Fitting a nanobody to a PemK/MazF family toxin

A tyrosine on a loop of the target is the landmark of this site, offering a broad ring to lean against and a neighboring stretch of backbone for hydrogen bonds. The target is a type II toxin-antitoxin system PemK/MazF family toxin from Rotaria sordida, possibly one domain of the full protein, and the binder is a 123-residue nanobody. Every structure and binding outcome here is computed rather than measured.

Target sequence: MRAKISIKHIYAAGDLATMFIYNLGKKLRPVVILSSSMHNKLRGARLIIAPLSSKPSNTALHQFAINPTDTLYEQVLKQKSNILFDYSAMIPPSYVKPTYDGLNEATLEATLIWWRWCINSILVAD

Starting nanobody: QVQLVESGGGLVQAGGSLRLSCTASGRTFDIVLVAWFRQAPGKERDRVSAINPEDGNTWYHDSVKGRFTISRDNAKNTVYLQMNSLKPEDTAVYYCAALTREDYRYRKPYRYWGQGTQVTVSS

In silico complex, binder last:
């Protein structure tokens, strides 16, 4: 089985993707797409993503834990992982590749609620 | 518009090996995940292994890790499951299933299934 044509992929919130880091490493890093498909389909739109890490969190500000069972097909996550909202970024879609897995509906809803709380805590006036 | 045909099942002694094949036809360029499931009589269907044909990423159920290997030959539109060190508890009908880009987009379960192939492991 193979894809014969590279078609422009439209990412949706909750999608899991992989990201190449060219500067210092050759490791693919899992990320979750936080921006909606309505935003992501706009010409020139950047994706808002957050990386995932399975490392124990000693600096667990603005993180949300998920398990492989919180994904649609259990294809990408091999163990419990944390969504690192404080390391979120706006990136071009060309920086990621689709995995064809994503958060299930309940986990996506919880992720976006937690993301909103994280944004609010960051944007609070001093 | 995807058809899947399994082959390679049969009867084997415990400790033996079998290789299952799943050949896809039709709109094979739409396939983004291929999985092997198995179902013993009276049991629920369980996912055994899966592969993303595009990037080669694999998944294994803990009960088969180290014994089973999933692989692909994209030129032949075929996915293989090499089953080694077979145990009586591996006895089941094995099904090949495919997920298309459309299925993923609409968050659907695996839609396309083969007819199944019987694997029987005797002690």
């Amino acid at each position: 089985m193979r894809a014969k044509i590279s078609i422009k992929h439209i990412y949706a919130a909750g999608d899991l993707a992989t990201m190449f880091i060219y500067n210092l490493g050759k490791k693919l890093r899992p990320v979750v797409i936080l921006s909606s498909s309505m935003h992501n389909k706009l010409r020139g739109a950047r994706l808002i993503i957050a990386p995932l890490s399975s490392k124990p969190s000693n600096t667990a500000l603005h993180q949300f834990a998920i398990n492989p069972t919180d994904t649609l097909y259990e294809q990408v996550l091999k163990q419990k992982s944390n969504i690192l909202f404080d390391y979120s970024a706006m990136i071009p879609p060309s920086y990621v590749k689709p995995t064809y897995d994503g958060l299930n509906e309940a986990t996506l809803e919880a992720t976006l609620i937690w993301w909103r709380w994280c944004i609010n805590s960051i944007l609070v006036a001093d | 518009q995807v058809q899947l045909v399994e082959s390679g099942g049969g009867l084997v002694q415990a400790g033996g090996s079998l290789r299952l094949s799943c050949t896809a036809s039709g709109r094979t360029f739409d396939i983004v995940l291929v999985a092997w499931f198995r179902q013993a009589p009276g049991k629920e269907r369980d996912r055994v292994s899966a592969i993303n044909p595009e990037d080669g990423n694999t998944w294994y159920h803990d009960s088969v890790k180290g014994r089973f290997t999933i692989s692909r030959d994209n030129a032949k539109n075929t996915v293989y499951l090499q089953m080694n060190s077979l145990k009586p508890e591996d006895t089941a009908v094995y099904y090949c299933a495919a997920l298309t880009r459309e299925d993923y987009r609409y968050r659907k379960p695996y839609r396309y299934w083969g007819q199944g192939t019987q694997v029987t492991v005797s002690s």

Residues are numbered sequentially along each chain, not by an antibody scheme. The landmark is target Y73, and the site also includes L72, E74, Q75, K78, the loop around Y100, M1 at the start of the chain, and D15 on a strand. Each step makes one or two replacements in the reference, meaning the best design so far, which is initially the starting nanobody.

Step 1. Q: What happens with L to F at position 99, in the binder's CDR3? A: The calculation disfavors it. Binder L99 rests against target Y73, and so does the new phenylalanine, but the nanobody settles into a different pose. Two aromatic rings can pair well, yet this one may be too bulky to fit the original arrangement. The reference is unchanged.

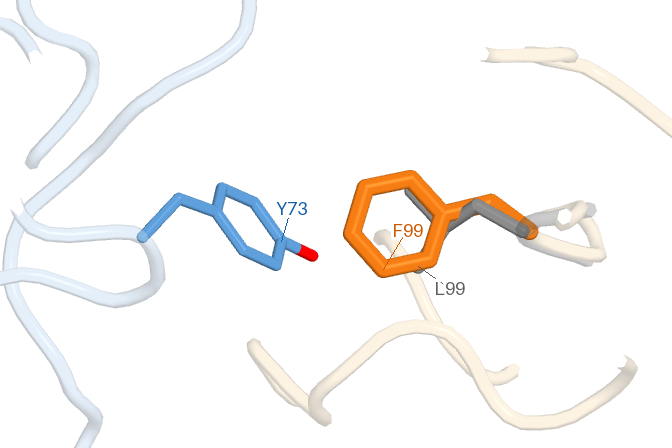
L to F at position 99 beside target Y73, with the old binder laid onto the new pose, the old side chain in gray, the new one in orange and the target in blue. Dashes in these pictures mark polar contacts in a single prediction; the text counts only contacts that most of the models share.

Step 2. Q: How does the binder fare with V to F at position 34 in CDR1 and Y to R at position 110 in CDR3? A: The predicted loss is large. In the reference, V34 touches target M1, while Y110 only grazes target Y73. The variant cannot be placed on the target with confidence. Crowding by the new ring or the added charge could be responsible, and the two cannot be separated. Neither replacement is kept.

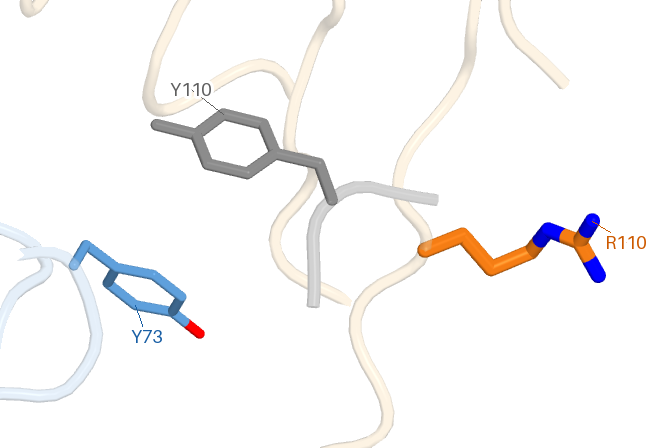
Y to R at position 110 near target Y73, with the variant laid onto the earlier design's pose.

Step 3. Q: What comes of reversing a charge in CDR3, with D to K at position 103? A: It underperforms badly in silico and is dropped. Binder D103 has only a glancing contact with target Y73, yet the lysine variant has no reliable pose. So faint a contact does not explain the result. The aspartate may help shape a loop that is already rich in positive residues.

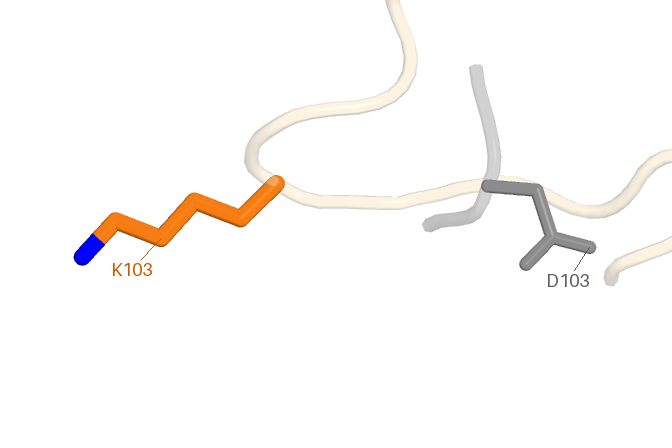
D to K at position 103, with the variant laid onto the earlier design's pose and no target residue close enough to draw.

Step 4. Q: What about L to V at position 99 together with Y to F at position 104, both in CDR3? A: The pair is predicted to strengthen binding. Binder V99 keeps the contact with target Y73 using a smaller side chain. Binder Y104 donates or accepts a hydrogen bond with target D15 and lies against Y100 and D101; F104 gives up that bond but nestles among D15, L72, Y73, Y100 and D101. Elsewhere, binder R107 gains a hydrogen bond to the backbone of target L103, and binder R47 loses one to target Q75. Removing the hydroxyl may let the ring seat more snugly, although neither replacement can be credited alone. Both are carried into the new reference.

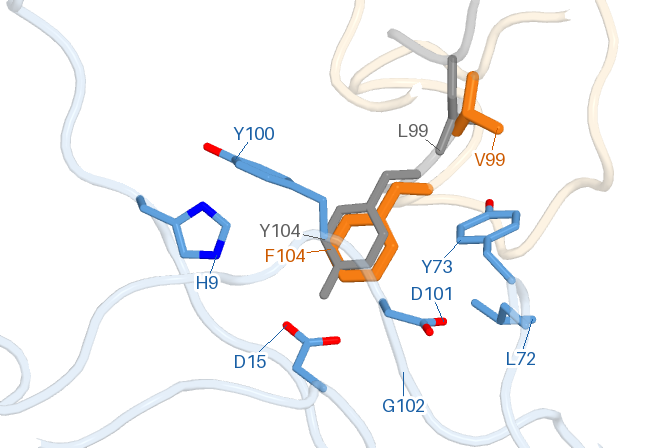
Y to F at position 104 and L to V at position 99, with target residues including D15, L72, Y73, Y100 and D101.

Step 5. Q: How does F to V at position 104 compare? A: It is strongly disfavored by the calculation. Valine still touches target Y73 and Y100 but no longer reaches D15, L72 or D101, and a new contact between binder R107 and target G14 does not make up the difference. Both side chains are hydrophobic, so size and shape probably matter here. The reference keeps F104.

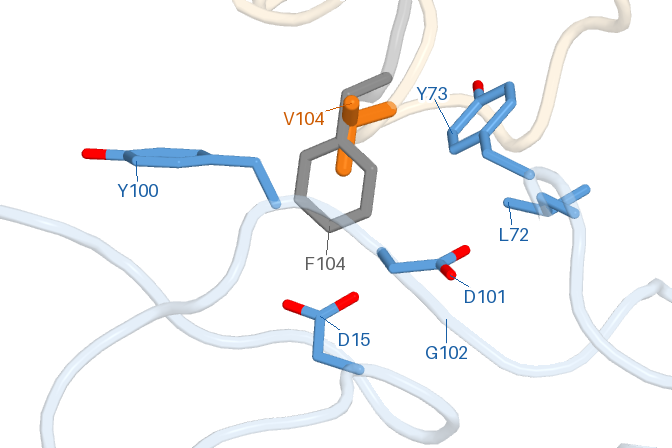
F to V at position 104 among target D15, L72, Y73, Y100 and D101.

Step 6. Q: What follows from T to G at position 58 in CDR2, combined with P to L at position 109 in CDR3? A: A predicted loss follows, and both are set aside. The backbone of binder T58 hydrogen bonds to target K78, whereas glycine makes no lasting contact, and neighboring N57 loses its bond to the backbone of target Q75. Binder P109 brushes target Y73, and leucine merely brushes L72 as well. Glycine's flexibility may loosen CDR2, but losing the proline could also contribute.

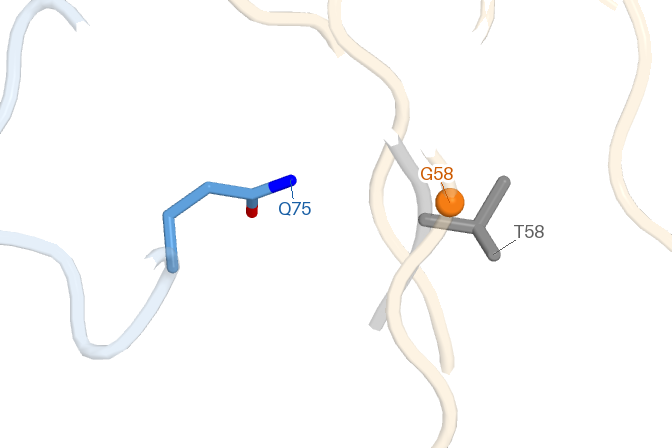
T to G at position 58 near target Q75.

Step 7. Q: How does the calculation treat L to R at position 33, in CDR1? A: It predicts weaker binding. Binder L33 lies against target Y73 and Q75. Arginine retains the Y73 contact and hydrogen bonds to Q75 and to the backbone of T99 and Y100. Salt bridges also appear, from binder R47 to target E74 and from binder D55 to target K97, and binder W59 meets Q75. However, binder N57 and T58 lose their hydrogen bonds to target Q75 and K78. The new polar contacts seem not to repay that disruption of CDR2, so L33 stays.

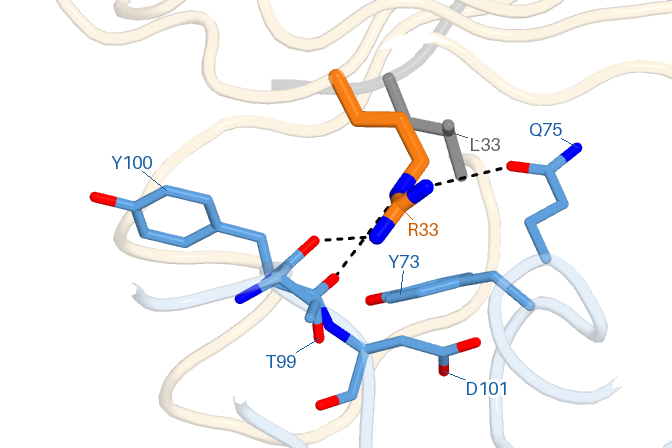
L to R at position 33 with target Y73, Q75, T99, Y100 and D101.

Step 8. Q: And L to A at position 33? A: This brings a large predicted loss. Alanine loses target Y73 and scarcely reaches Q75. The backbone of binder N57 also lets go of Q75, though binder Y110 gains a hydrogen bond to the backbone of target Y73. Arginine and alanine together suggest that this position needs enough nonpolar length to cover Y73, without a long charged extension. The reference stands.

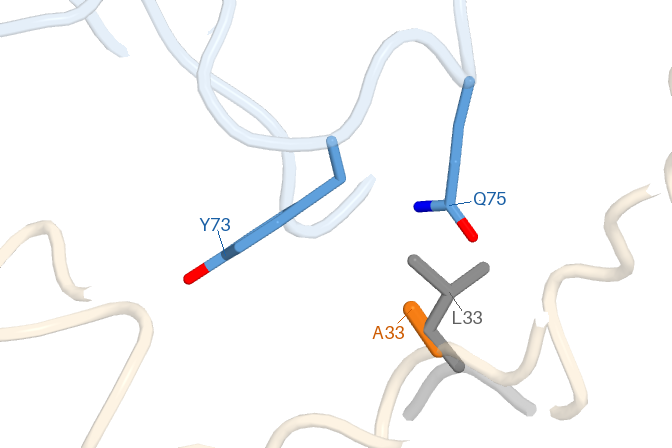
L to A at position 33 beside target Y73 and Q75.

Step 9. Q: What is the effect of R to L at position 101 with F to N at position 104, both in CDR3? A: The pair underperforms by a wide margin in silico. In the reference, binder R101 hydrogen bonds to target Y100 and lies against it, while F104 sits between the target's loops. Leucine cannot make that bond, and asparagine offers a small polar group in place of a ring. No dependable pose emerges, either change could be the cause, and neither is retained.

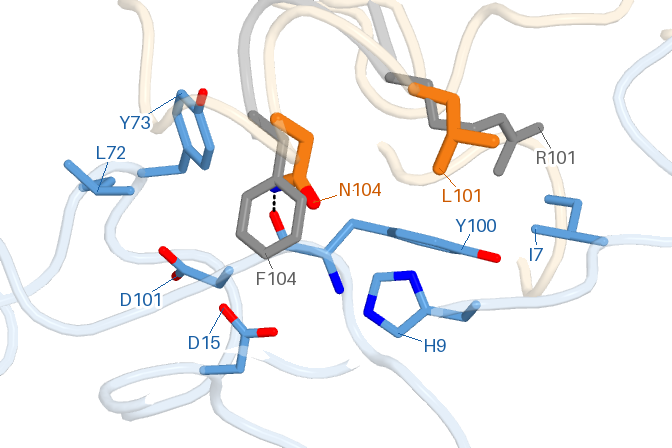
F to N at position 104 and R to L at position 101, with target residues including D15, L72, Y73 and Y100.

Step 10. Q: Where does F to D at position 104 lead? A: It is predicted to weaken binding sharply. The phenylalanine's contacts give way to a complex too uncertain to interpret. Aspartate would bring a negative charge close to target D15 and D101 while leaving L72 and the tyrosines less covered, which plausibly accounts for the result. F104 remains.

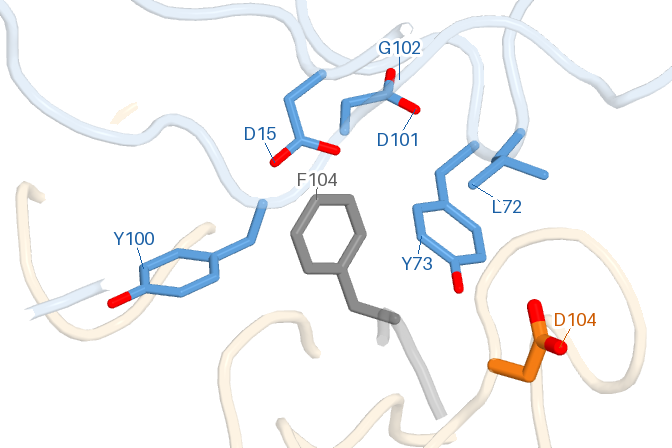
F to D at position 104 near target D15, L72, Y73, Y100 and D101, with the variant laid onto the earlier design's pose.

Step 11. Q: How do V to I at position 99 and F to M at position 104 perform together? A: The calculation disfavors them heavily, and the reference is kept. Binder V99 and F104 both touch target Y73, but their replacements yield no trustworthy placement. Isoleucine adds bulk and methionine exchanges a flat ring for a flexible chain. Their shares of the loss are unknown, but preserving hydrophobic character is evidently not enough.

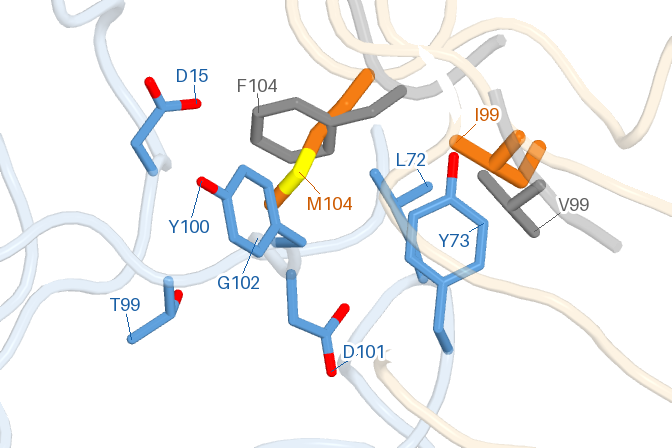
F to M at position 104 and V to I at position 99, with target residues including D15, L72, Y73 and Y100.

Step 12. Q: What does I to K at position 51, in CDR2, do? A: The predicted outcome is essentially unchanged. Isoleucine and lysine alike only skim target Q75, and binder E54 picks up a contact with target Y100. This side chain appears to contribute little to the interface. With no clear gain, the reference retains I51.

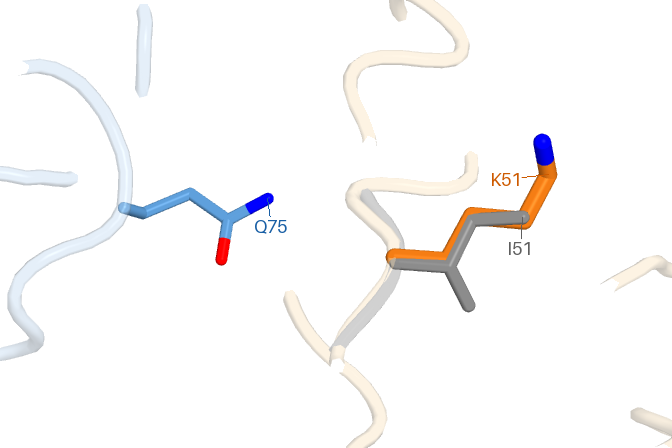
I to K at position 51 near target Q75.

Step 13. Q: What is the result of F to R at position 104? A: The result is a steep predicted loss. Arginine might in principle pair with target D15 or D101, but the variant finds no convincing pose to replace the one phenylalanine supports. Since both charges fare poorly, as does valine, the likeliest reading is that this space suits a neutral aromatic ring. The replacement is discarded.

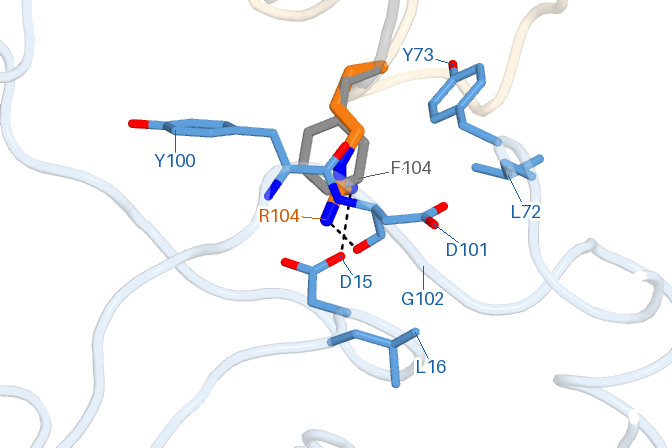
F to R at position 104 with target residues including D15, L72, Y73, Y100 and D101.

Step 14. Q: How does N to H at position 57, in CDR2, turn out? A: It underperforms in silico. Binder N57 hydrogen bonds to target Q75 through its own backbone and also bonds to the backbone of Q75. Histidine loses these links and keeps only a faint touch. Its ring can form hydrogen bonds, but probably not with the geometry of the compact amide. N57 is kept.

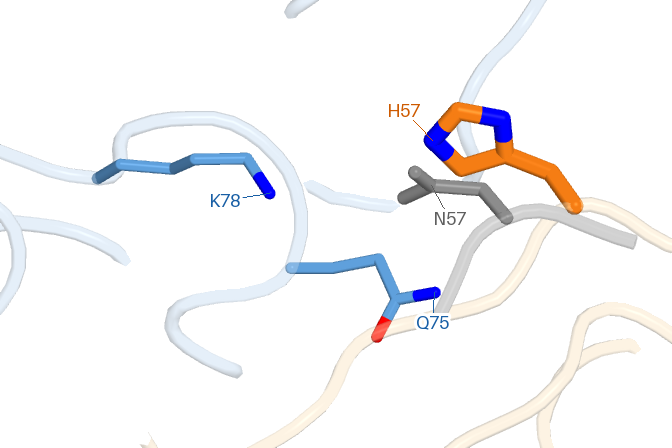
N to H at position 57 with target Q75 and K78.

Step 15. Q: What happens with R to Q at position 111, in CDR3? A: The calculation favors it, and it joins the reference. Neither arginine nor glutamine makes a persistent contact with the target, so the contacts do not explain the gain. Removing a positive charge might affect how the loop sits, but that is conjecture.

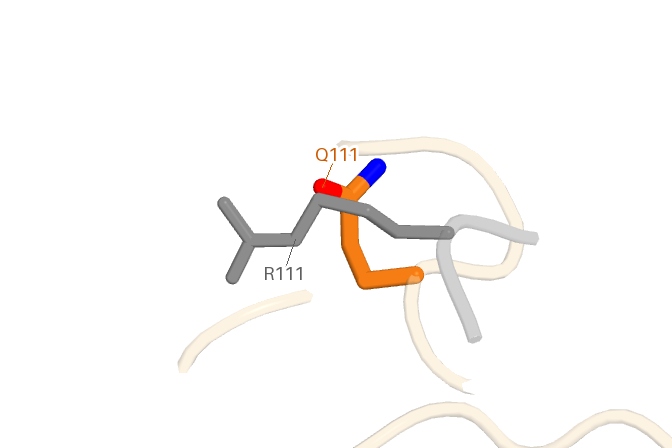
R to Q at position 111, with no target residue close enough to draw.

Step 16. Q: What comes of V to Y at position 32 in CDR1, along with V to M at position 99 in CDR3? A: Predicted binding weakens greatly. Binder Y32 still touches target Y100 and M99 still touches Y73, but the pose shifts. Binder L33 leaves target Y73 and Q75 for Y100, and binder R47 trades its hydrogen bond to the Y73 backbone for contacts with Q75. The larger side chains may push the surfaces out of register, though neither is tested alone. Both are dropped.

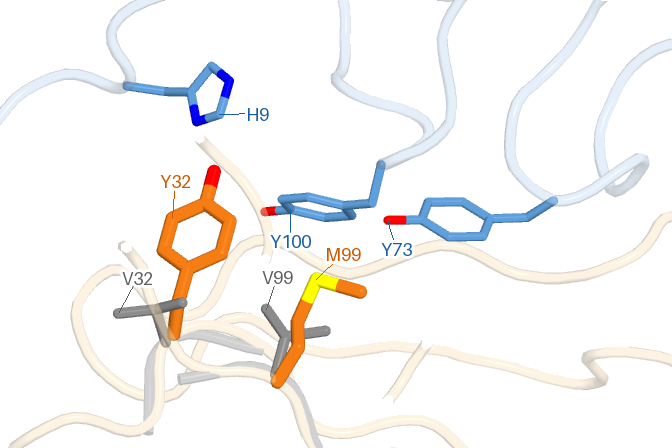
V to Y at position 32 and V to M at position 99 near target H9, Y73 and Y100, with the old binder laid onto the new pose.

The best design overall is the reference from step 15, carrying L to V at position 99, Y to F at position 104 and R to Q at position 111. It far outperforms the starting nanobody in silico, and its interface is predicted with confidence.

Final nanobody: QVQLVESGGGLVQAGGSLRLSCTASGRTFDIVLVAWFRQAPGKERDRVSAINPEDGNTWYHDSVKGRFTISRDNAKNTVYLQMNSLKPEDTAVYYCAAVTREDFRYRKPYQYWGQGTQVTVSS

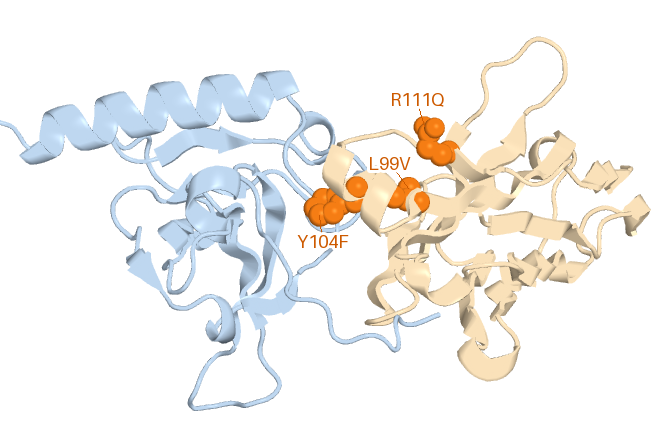
The whole final complex, with the target in pale blue, the binder in pale orange and the side chains that differ from the start as orange spheres.

What does this target want from a binder? The predictions favor close nonpolar contact around target Y73 and Y100: a phenylalanine at binder position 104, a leucine at 33, and compact valines at 32 and 99, though the valines are only assessed in paired replacements. Around this center, they favor keeping the hydrogen bonds from binder N57 and T58 to target Q75 and K78.

The final model also has binder R47 and K108 bonding to the backbone of target Y73, R101 bonding to target Y100, and R107 forming a salt bridge with target D15. Binder I31, P53 and N74 meet target M1. Most of these supporting residues are never varied, so their importance is inferred from the structure.

The calculations argue against a small or charged side chain at binder position 104, a ring at 99, alanine or arginine at 33, and new polar contacts that come at the expense of CDR2. They also call for care at positions that hardly meet the target, favoring aspartate over lysine at 103 and glutamine over arginine at 111.